Reading mutations at a minibinder interface

The target is the (S)-ureidoglycine aminohydrolase cupin domain-containing protein from Micrococcaceae.

Target sequence: MTYDIGRLAEAEFQPFPHPADPSKSAGEFAWIRQGKAQFWRGTQDTMPQVAPYPFARAEIIHVIEGAVDIEMPDGEVIHLGVGDVGAFDQNIDTTWTFTFPFTKLSVFPEDDA

Starting minibinder sequence: GLTKEELEKKLREDARKFLKSKGIKVAEIAAFFLPKAQLAILGVVAEDRLTNEEKRELHRVIMNVLREEVDKPVTLMEYVEYEPKKN

Modelled complex:
């Protein structure tokens, strides 16, 4: 297959497991291309407003709805609102503060090791 | 092959074994396998900080298990949180 198309209004979202609490979910996601690109969304009912976010993979984020403040390890806070794009290396330990409802496109540019 | 639950248990056990071998104290490990999404998630709450190299080694250890146990390609995401013991 030479292309995959994601259409937000038609995406089949599924719960994202909460990595620290197996009884909870952490928003919802839908792959556009497995392992490479996904929509992710959260609300005040599916996410805490403040959450640790260790970047598991290098990740490019495009905010579609809502906003997020990302506290970097050095204490700098980066605001991403609708239309903003950020690119983050793997293994950066951050803390996110959401403005809900929040929707992002995430792209993972690197292959698994 | 392993069931979903058996795979998740093996992921937790192998992650804990690796972290113990590095002297890293761990409060919690969770593992989730979503076969339809071809996604595995490992969550670690560590009482010691992991170096970036230790995080990369953990990734390799767990990816090797997934490659051995799952026929289809699987994306692995590790969420490592640092939570020191309360003084």
């Amino acid at each position: 297959m030479t292309y995959d198309i994601g259409r937000l209004a038609e995406a089949e979202f599924q719960p994202f497991p909460h990595p620290a609490d197996p009884s909870k979910s952490a928003g919802e996601f839908a792959w556009i291309r497995q392992g490479k690109a996904q929509f992710w969304r959260g609300t005040q009912d599916t996410m805490p407003q403040v959450a640790p976010y260790p970047f598991a993979r290098a990740e490019i984020i495009h905010v579609i709805e809502g906003a997020v403040d990302i506290e970097m390890p050095d204490g700098e806070v980066i605001h991403l609102g609708v239309g903003d794009v950020g690119a983050f290396d793997q293994n950066i330990d951050t803390t996110w503060t959401f403005t809900f409802p929040f929707t992002k496109l995430s792209v993972f540019p690197e292959d698994d090791a | 092959g392993l069931t979903k639950e058996e795979l998740e248990k093996k992921l937790r056990e192998d992650a804990r074994k690796f972290l113990k071998s590095k002297g890293i104290k761990v409060a919690e490990i969770a593992a989730f396998f979503l076969p339809k999404a071809q996604l595995a998630i490992l969550g670690v709450v560590a009482e010691d900080r992991l170096t970036n190299e230790e995080k990369r080694e953990l990734h390799r250890v767990i990816m090797n298990v997934l490659r051995e146990e799952v026929d289809k390609p699987v994306t692995l995401m590790e969420y490592v949180e640092y939570e020191p013991k309360k003084n």

All structures and effects on binding described here are computed, and none has been tested by experiment.

Q: The first mutant changes Val80 to Asp in binder strand 3, where valine only grazes target Pro54 and Asp93. Is this a predicted upgrade over the starting design, our initial baseline?

A: No, it's a downgrade. The mutant cannot be placed on the target with confidence, so its contacts offer no explanation. Aspartate is a poor strand former and may unsettle this segment.

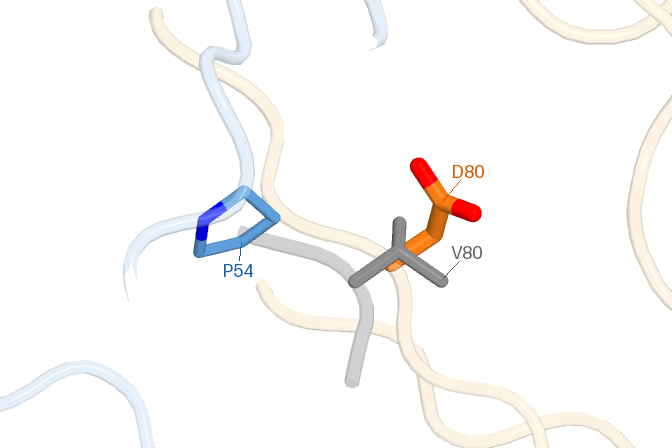
Binder Val80 to Asp beside target Pro54, with the old side chain gray, the new one orange and the target blue. Each close-up shows one of several predicted models, with close polar atoms joined by dashes; the text follows the consensus of the predictions, so the two can differ.

Q: Binder Met77, in strand 3, rests against target Phe108. Gain, loss or no change in predicted binding from Met77 to Leu?

A: No change. Leucine meets target Phe16 and Arg57 instead, apparently exchanging one set of packing contacts for a comparable one. The baseline keeps methionine.

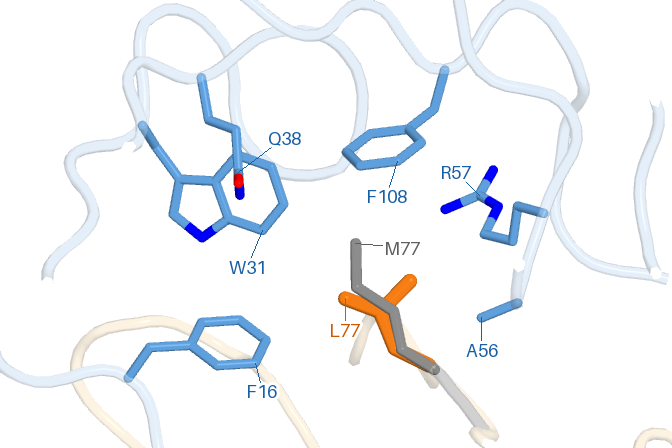
Binder Met77 to Leu among target Phe16, Arg57 and Phe108.

Q: In binder strand 1, Phe32 lies against target Pro17, His18, Pro19 and Pro22. Is Phe32 to Thr likely to harm binding?

A: No, it is predicted to help greatly, and this mutant becomes the baseline. Threonine touches only target Pro17, but binder Ala30 now reaches target Ala20 and Pro22, and binder Ile41 reaches target Pro19. The bulky ring may have held this proline-rich loop away, whereas a small, strand-favoring residue lets it settle against the binder.

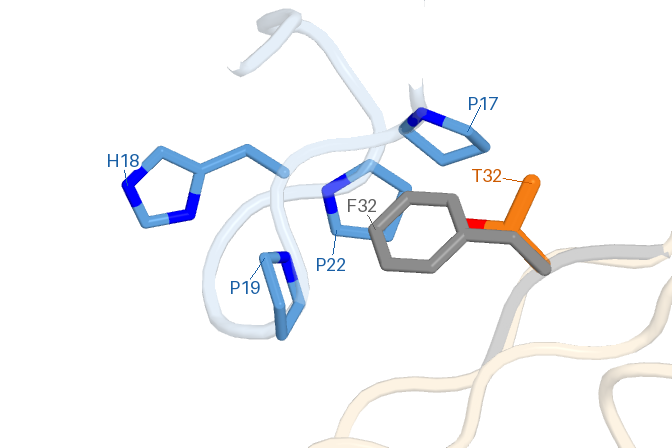
Binder Phe32 to Thr beside target Pro17, His18, Pro19 and Pro22.

Q: Ala37, in a binder loop, touches target Phe29 and hydrogen-bonds through its backbone to target Trp31. Is the Ala37 to Ile mutant predicted to bind more tightly than the baseline?

A: No, predicted binding is far weaker, and no reliable bound arrangement emerges. A branched side chain probably cannot fit where the backbone comes so close to the target. Alanine stays.

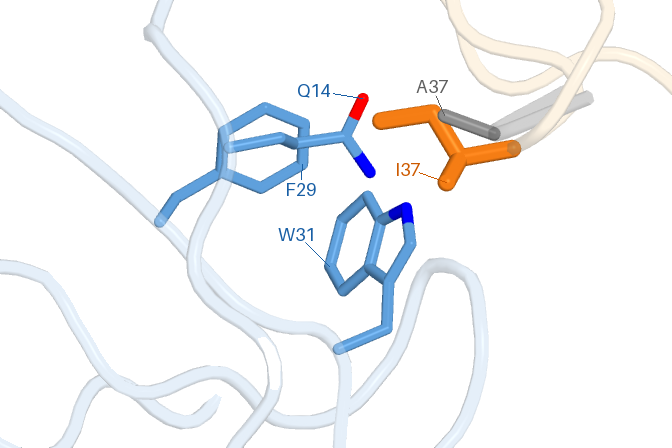
Binder Ala37 to Ile, overlaid on the baseline's pose, near target Gln14, Phe29 and Trp31.

Q: Glu28, in binder strand 1, makes only glancing contact with target Ala20. Claim: the Glu28 to Lys mutant and the baseline are predicted to bind about equally. True or false?

A: False, the mutant is predicted to bind far better and becomes the baseline. Lysine lies against target Ala20 and hydrogen-bonds to its backbone. These contacts accompany the gain, but a single substitution cannot establish that they cause it.

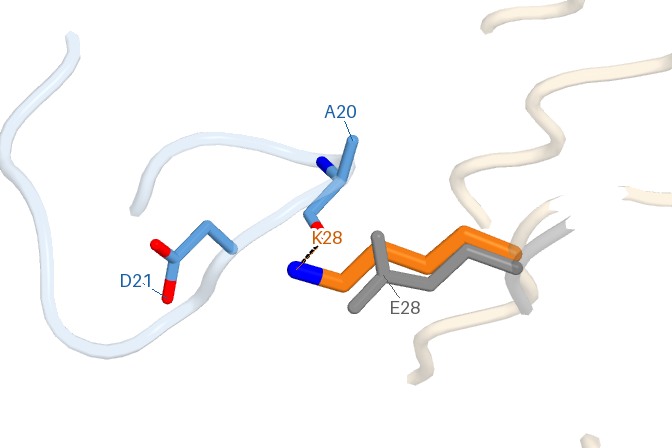
Binder Glu28 to Lys near target Ala20 and Asp21.

Q: Binder Thr75, in strand 3, hydrogen-bonds to target Gln34 and sits against target Gly35. Is Thr75 to Gln expected to increase affinity?

A: No, a large decrease is expected, so threonine stays. Glutamine still touches target Gly35 but loses the hydrogen bond. Both residues are polar, but threonine's short side chain probably holds its hydroxyl at a distance that the longer, more flexible glutamine cannot match.

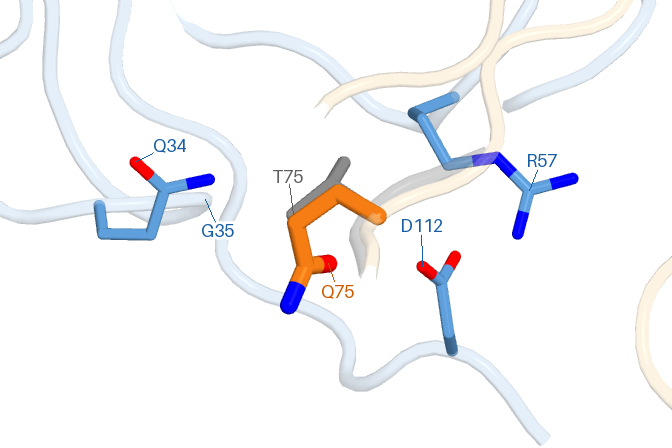
Binder Thr75 to Gln with target Gln34, Gly35, Arg57 and Asp112.

Q: Farther along binder strand 3, Glu81 contacts target Pro52. Is Glu81 to Tyr an upgrade over the baseline for predicted binding?

A: Yes, it's an upgrade, and it is carried forward. Tyrosine spans target Ala20, Pro52 and Pro54, and aromatic rings pack well against prolines, a plausible source of the gain. Other contacts shift too: the backbone of binder Leu76 switches its hydrogen bond from target Asp112 to Arg57, and binder Lys28 loses its packing against target Ala20.

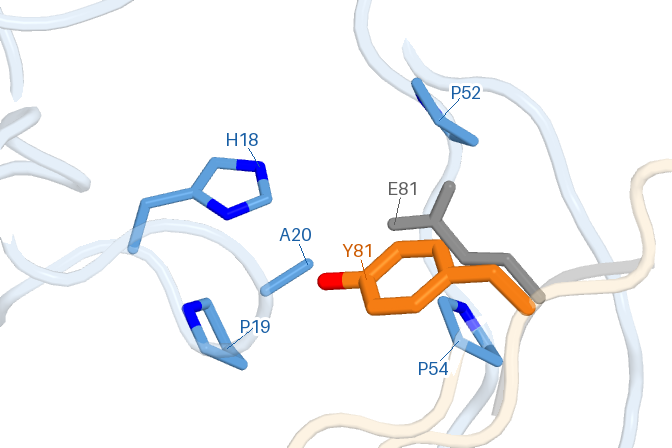
Binder Glu81 to Tyr near target Ala20, Pro52 and Pro54.

Q: Gly43, in binder strand 2, shares a backbone-to-backbone hydrogen bond with target Pro19. Gain, loss or no change from Gly43 to Ile?

A: A large predicted loss, so glycine stays. Isoleucine presses against target Pro19, Ala20 and Pro22, but the hydrogen bond disappears. Binder Ala30 also loses target Ala20, and binder Ile41 loses target Pro19. The added side chain seems to wedge the target loop away.

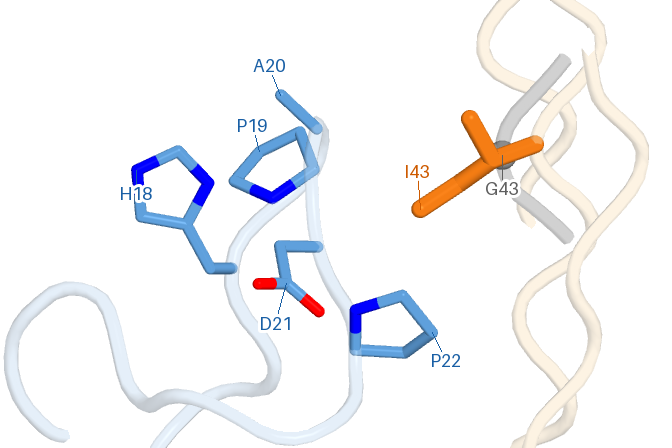
Binder Gly43 to Ile beside the target loop from His18 to Pro22.

Q: Binder Tyr81 covers target Ala20, Pro52 and Pro54. Is Tyr81 to Phe, which removes the hydroxyl, likely to harm binding?

A: No, it is predicted to be neutral. Phenylalanine keeps those partners and adds target Pro19, suggesting that the ring is what counts here. The baseline retains tyrosine.

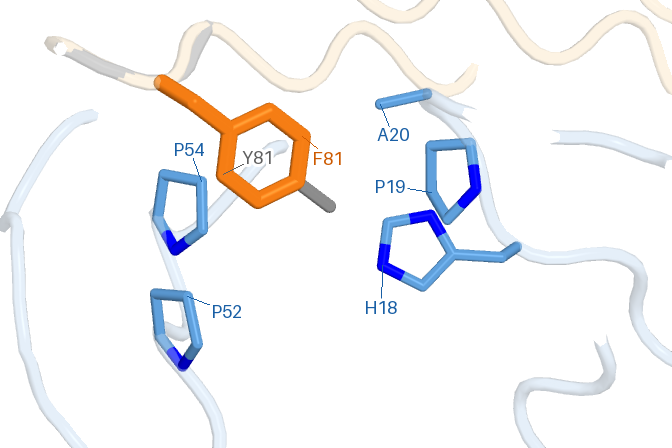
Binder Tyr81 to Phe with target Pro19, Ala20, Pro52 and Pro54.

Q: Back in binder strand 1, Lys28 hydrogen-bonds to the backbone of target Ala20. Does the modeled Lys28 to Arg mutant bind more tightly than the baseline?

A: No, predicted binding is essentially unchanged, and lysine stays. Arginine keeps the positive charge but only brushes target Ala20, so the hydrogen bond appears dispensable.

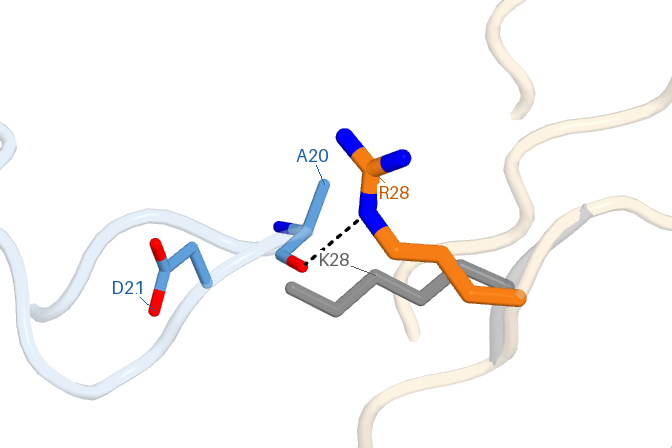
Binder Lys28 to Arg near target Ala20 and Asp21.

Q: His59, in binder helix 2, hydrogen-bonds to target Asp112. Claim: the His59 to Arg mutant and the baseline have about equal predicted affinity. True or false?

A: True, so histidine remains. Arginine forms a salt bridge with target Asp112 but also approaches the positively charged target Arg57. Attraction and repulsion may roughly cancel.

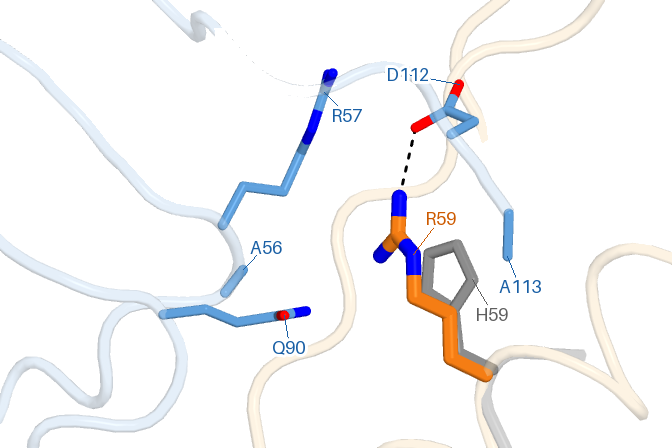
Binder His59 to Arg near target Arg57 and Asp112.

Q: Lys28 to Asp reverses the charge of the binder residue that bonds to the backbone of target Ala20. Is this mutation expected to increase affinity?

A: No, no change is expected, and lysine is kept. Aspartate hardly reaches target Ala20, yet does about as well as lysine or arginine. Neither positive charge nor the hydrogen bond therefore seems necessary in this baseline, and the contacts leave the earlier gain over glutamate unexplained.

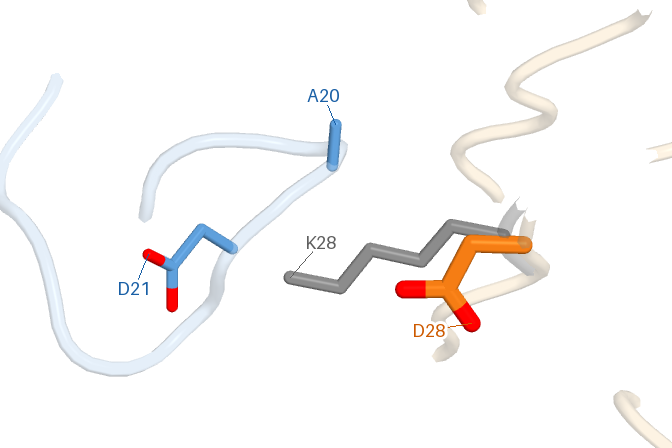
Binder Lys28 to Asp near target Ala20 and Asp21.

Q: Tyr79, in binder strand 3, nestles among target Phe16, Pro19, Tyr53, Pro54 and Ala56. Is Tyr79 to Phe a predicted upgrade for binding?

A: No, it's a sideways move, and tyrosine stays. Phenylalanine meets the same residues, which suggests that this largely nonpolar patch engages the ring and has little use for the hydroxyl.

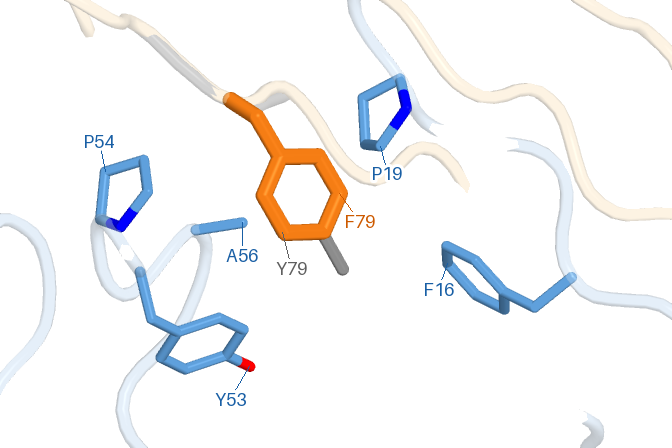
Binder Tyr79 to Phe among target Phe16, Pro19, Tyr53, Pro54 and Ala56.

Q: Binder Gln38, in strand 2, uses its backbone to hydrogen-bond to target Gln34. Gain, loss or no change from Gln38 to Asp?

A: No change is predicted. Aspartate makes the same bond, probably because a backbone interaction asks little of the side chain as long as it fits. The baseline keeps glutamine.

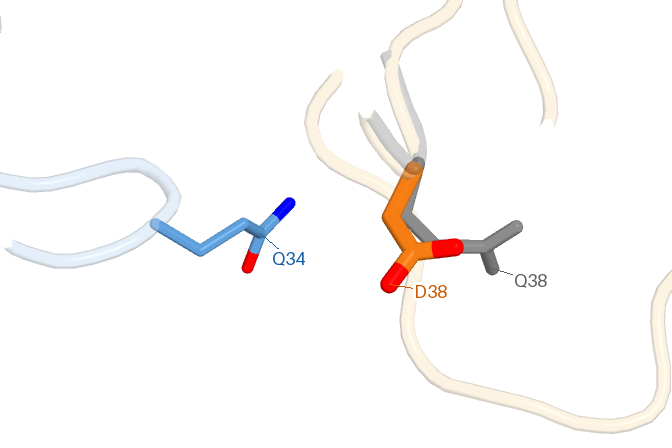
Binder Gln38 to Asp beside target Gln34.

Q: Also in binder strand 2, Ile41 fits against target Phe16, Pro17 and Pro19. Is Ile41 to Trp likely to harm binding?

A: Yes, it is predicted to be very harmful, so isoleucine stays. Tryptophan keeps target Phe16 and Pro17 but trades Pro19 for Phe29. The backbone bond from binder Ala37 moves from target Trp31 to Gln34, and binder His59 and Arg67 lose their hydrogen bonds to the target. The large ring appears to overfill the site and displace the binder.

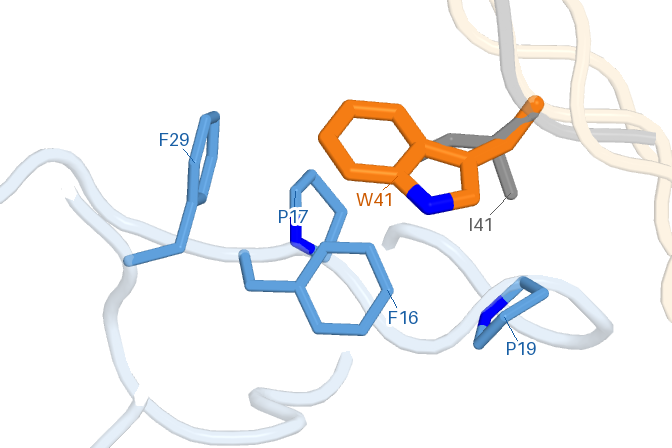
Binder Ile41 to Trp among target Phe16, Pro17, Pro19 and Phe29.

Q: Arg67, in binder helix 2, hydrogen-bonds to the backbone of the target's terminal residue, Ala113. Is the Arg67 to Ile mutant computed to bind more tightly than the baseline?

A: No, computed binding is essentially unchanged, and arginine stays. Isoleucine makes no lasting contact with the target. A bond to a chain end may be worth little, since such ends are often mobile and exposed to water.

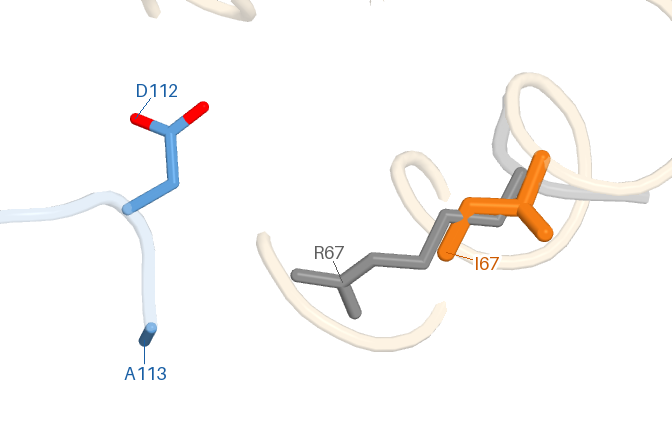
Binder Arg67 to Ile near target Asp112 and Ala113.

Q: On the same binder helix, Arg60 leans on target Ala113. Claim: the Arg60 to Lys mutant and the baseline are predicted to bind about equally. True or false?

A: True, about equally. Lysine finds no consistent partner on the target, again suggesting that contact with the target's tail adds little. The baseline is unchanged.

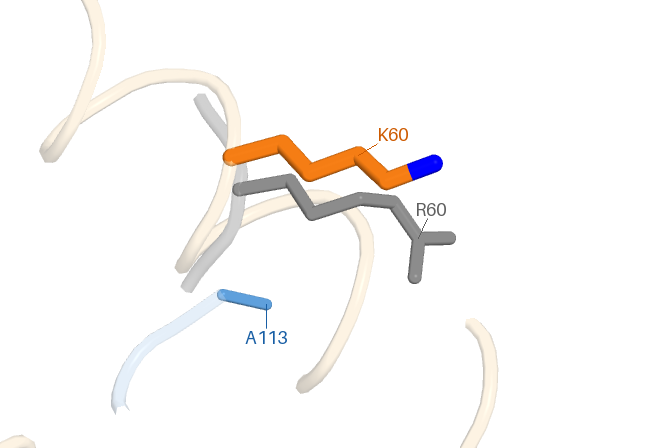
Binder Arg60 to Lys near target Ala113.

Q: Arg67 to Glu puts a negative charge where binder helix 2 bonds to the backbone of target Ala113. Is this mutation expected to increase affinity?

A: No, affinity is expected to stay about the same, and arginine is retained. Like isoleucine, glutamate does not engage the target steadily. With positive, nonpolar and negative residues faring alike, this position seems peripheral.

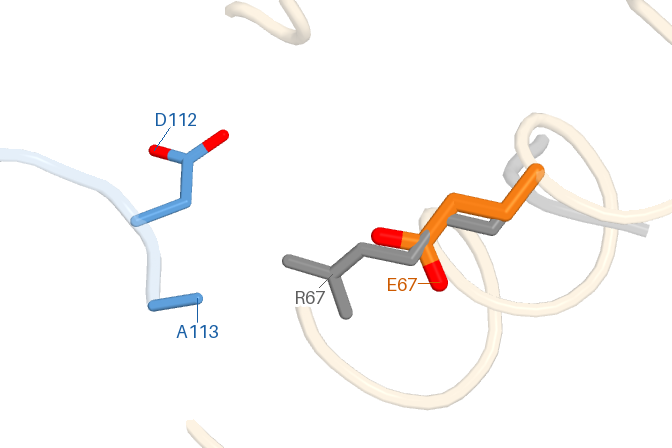
Binder Arg67 to Glu near target Asp112 and Ala113.

The best design in the series combines Phe32 to Thr, Glu28 to Lys and Glu81 to Tyr. It is predicted to bind far better than the start, and its interface is modeled with confidence.

Final sequence: GLTKEELEKKLREDARKFLKSKGIKVAKIAATFLPKAQLAILGVVAEDRLTNEEKRELHRVIMNVLREEVDKPVTLMEYVYYEPKKN

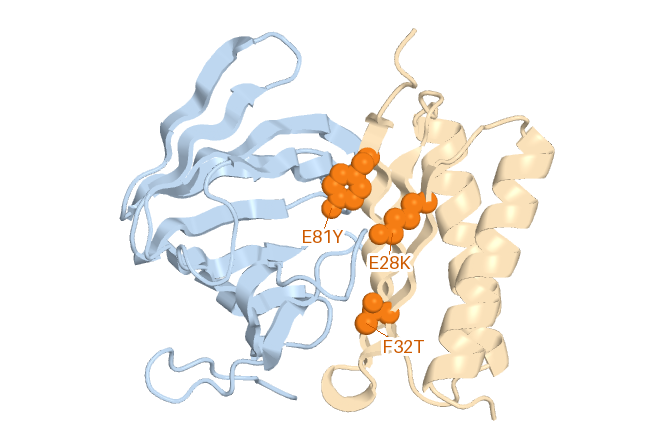
The final complex, with the target pale blue, the binder pale orange and the side chains that differ from the start as orange spheres.

The predictions favor a binder whose strands fit closely against the target's proline-rich stretch from Phe16 to Pro22 and its aromatic Phe29 and Trp31. On the binder, that means a compact threonine at 32, alanine at 37, a medium-sized hydrophobic residue such as isoleucine at 41, and glycine at 43. Along binder strand 3, they favor threonine at 75 to bond with target Gln34, methionine or leucine at 77, and either tyrosine or phenylalanine at 79 and 81 to cover the surface around target Pro52 and Pro54.

Binder position 28 accepts lysine, arginine or aspartate, while positions 38, 59, 60 and 67 tolerate the substitutions tried. The predictions argue against glutamate at binder positions 28 and 81, glutamine at 75 and aspartate at 80. Most consistently, they disfavor extra bulk at 32, 37, 41 and 43, where a larger side chain appears to cost the close fit of its neighbors.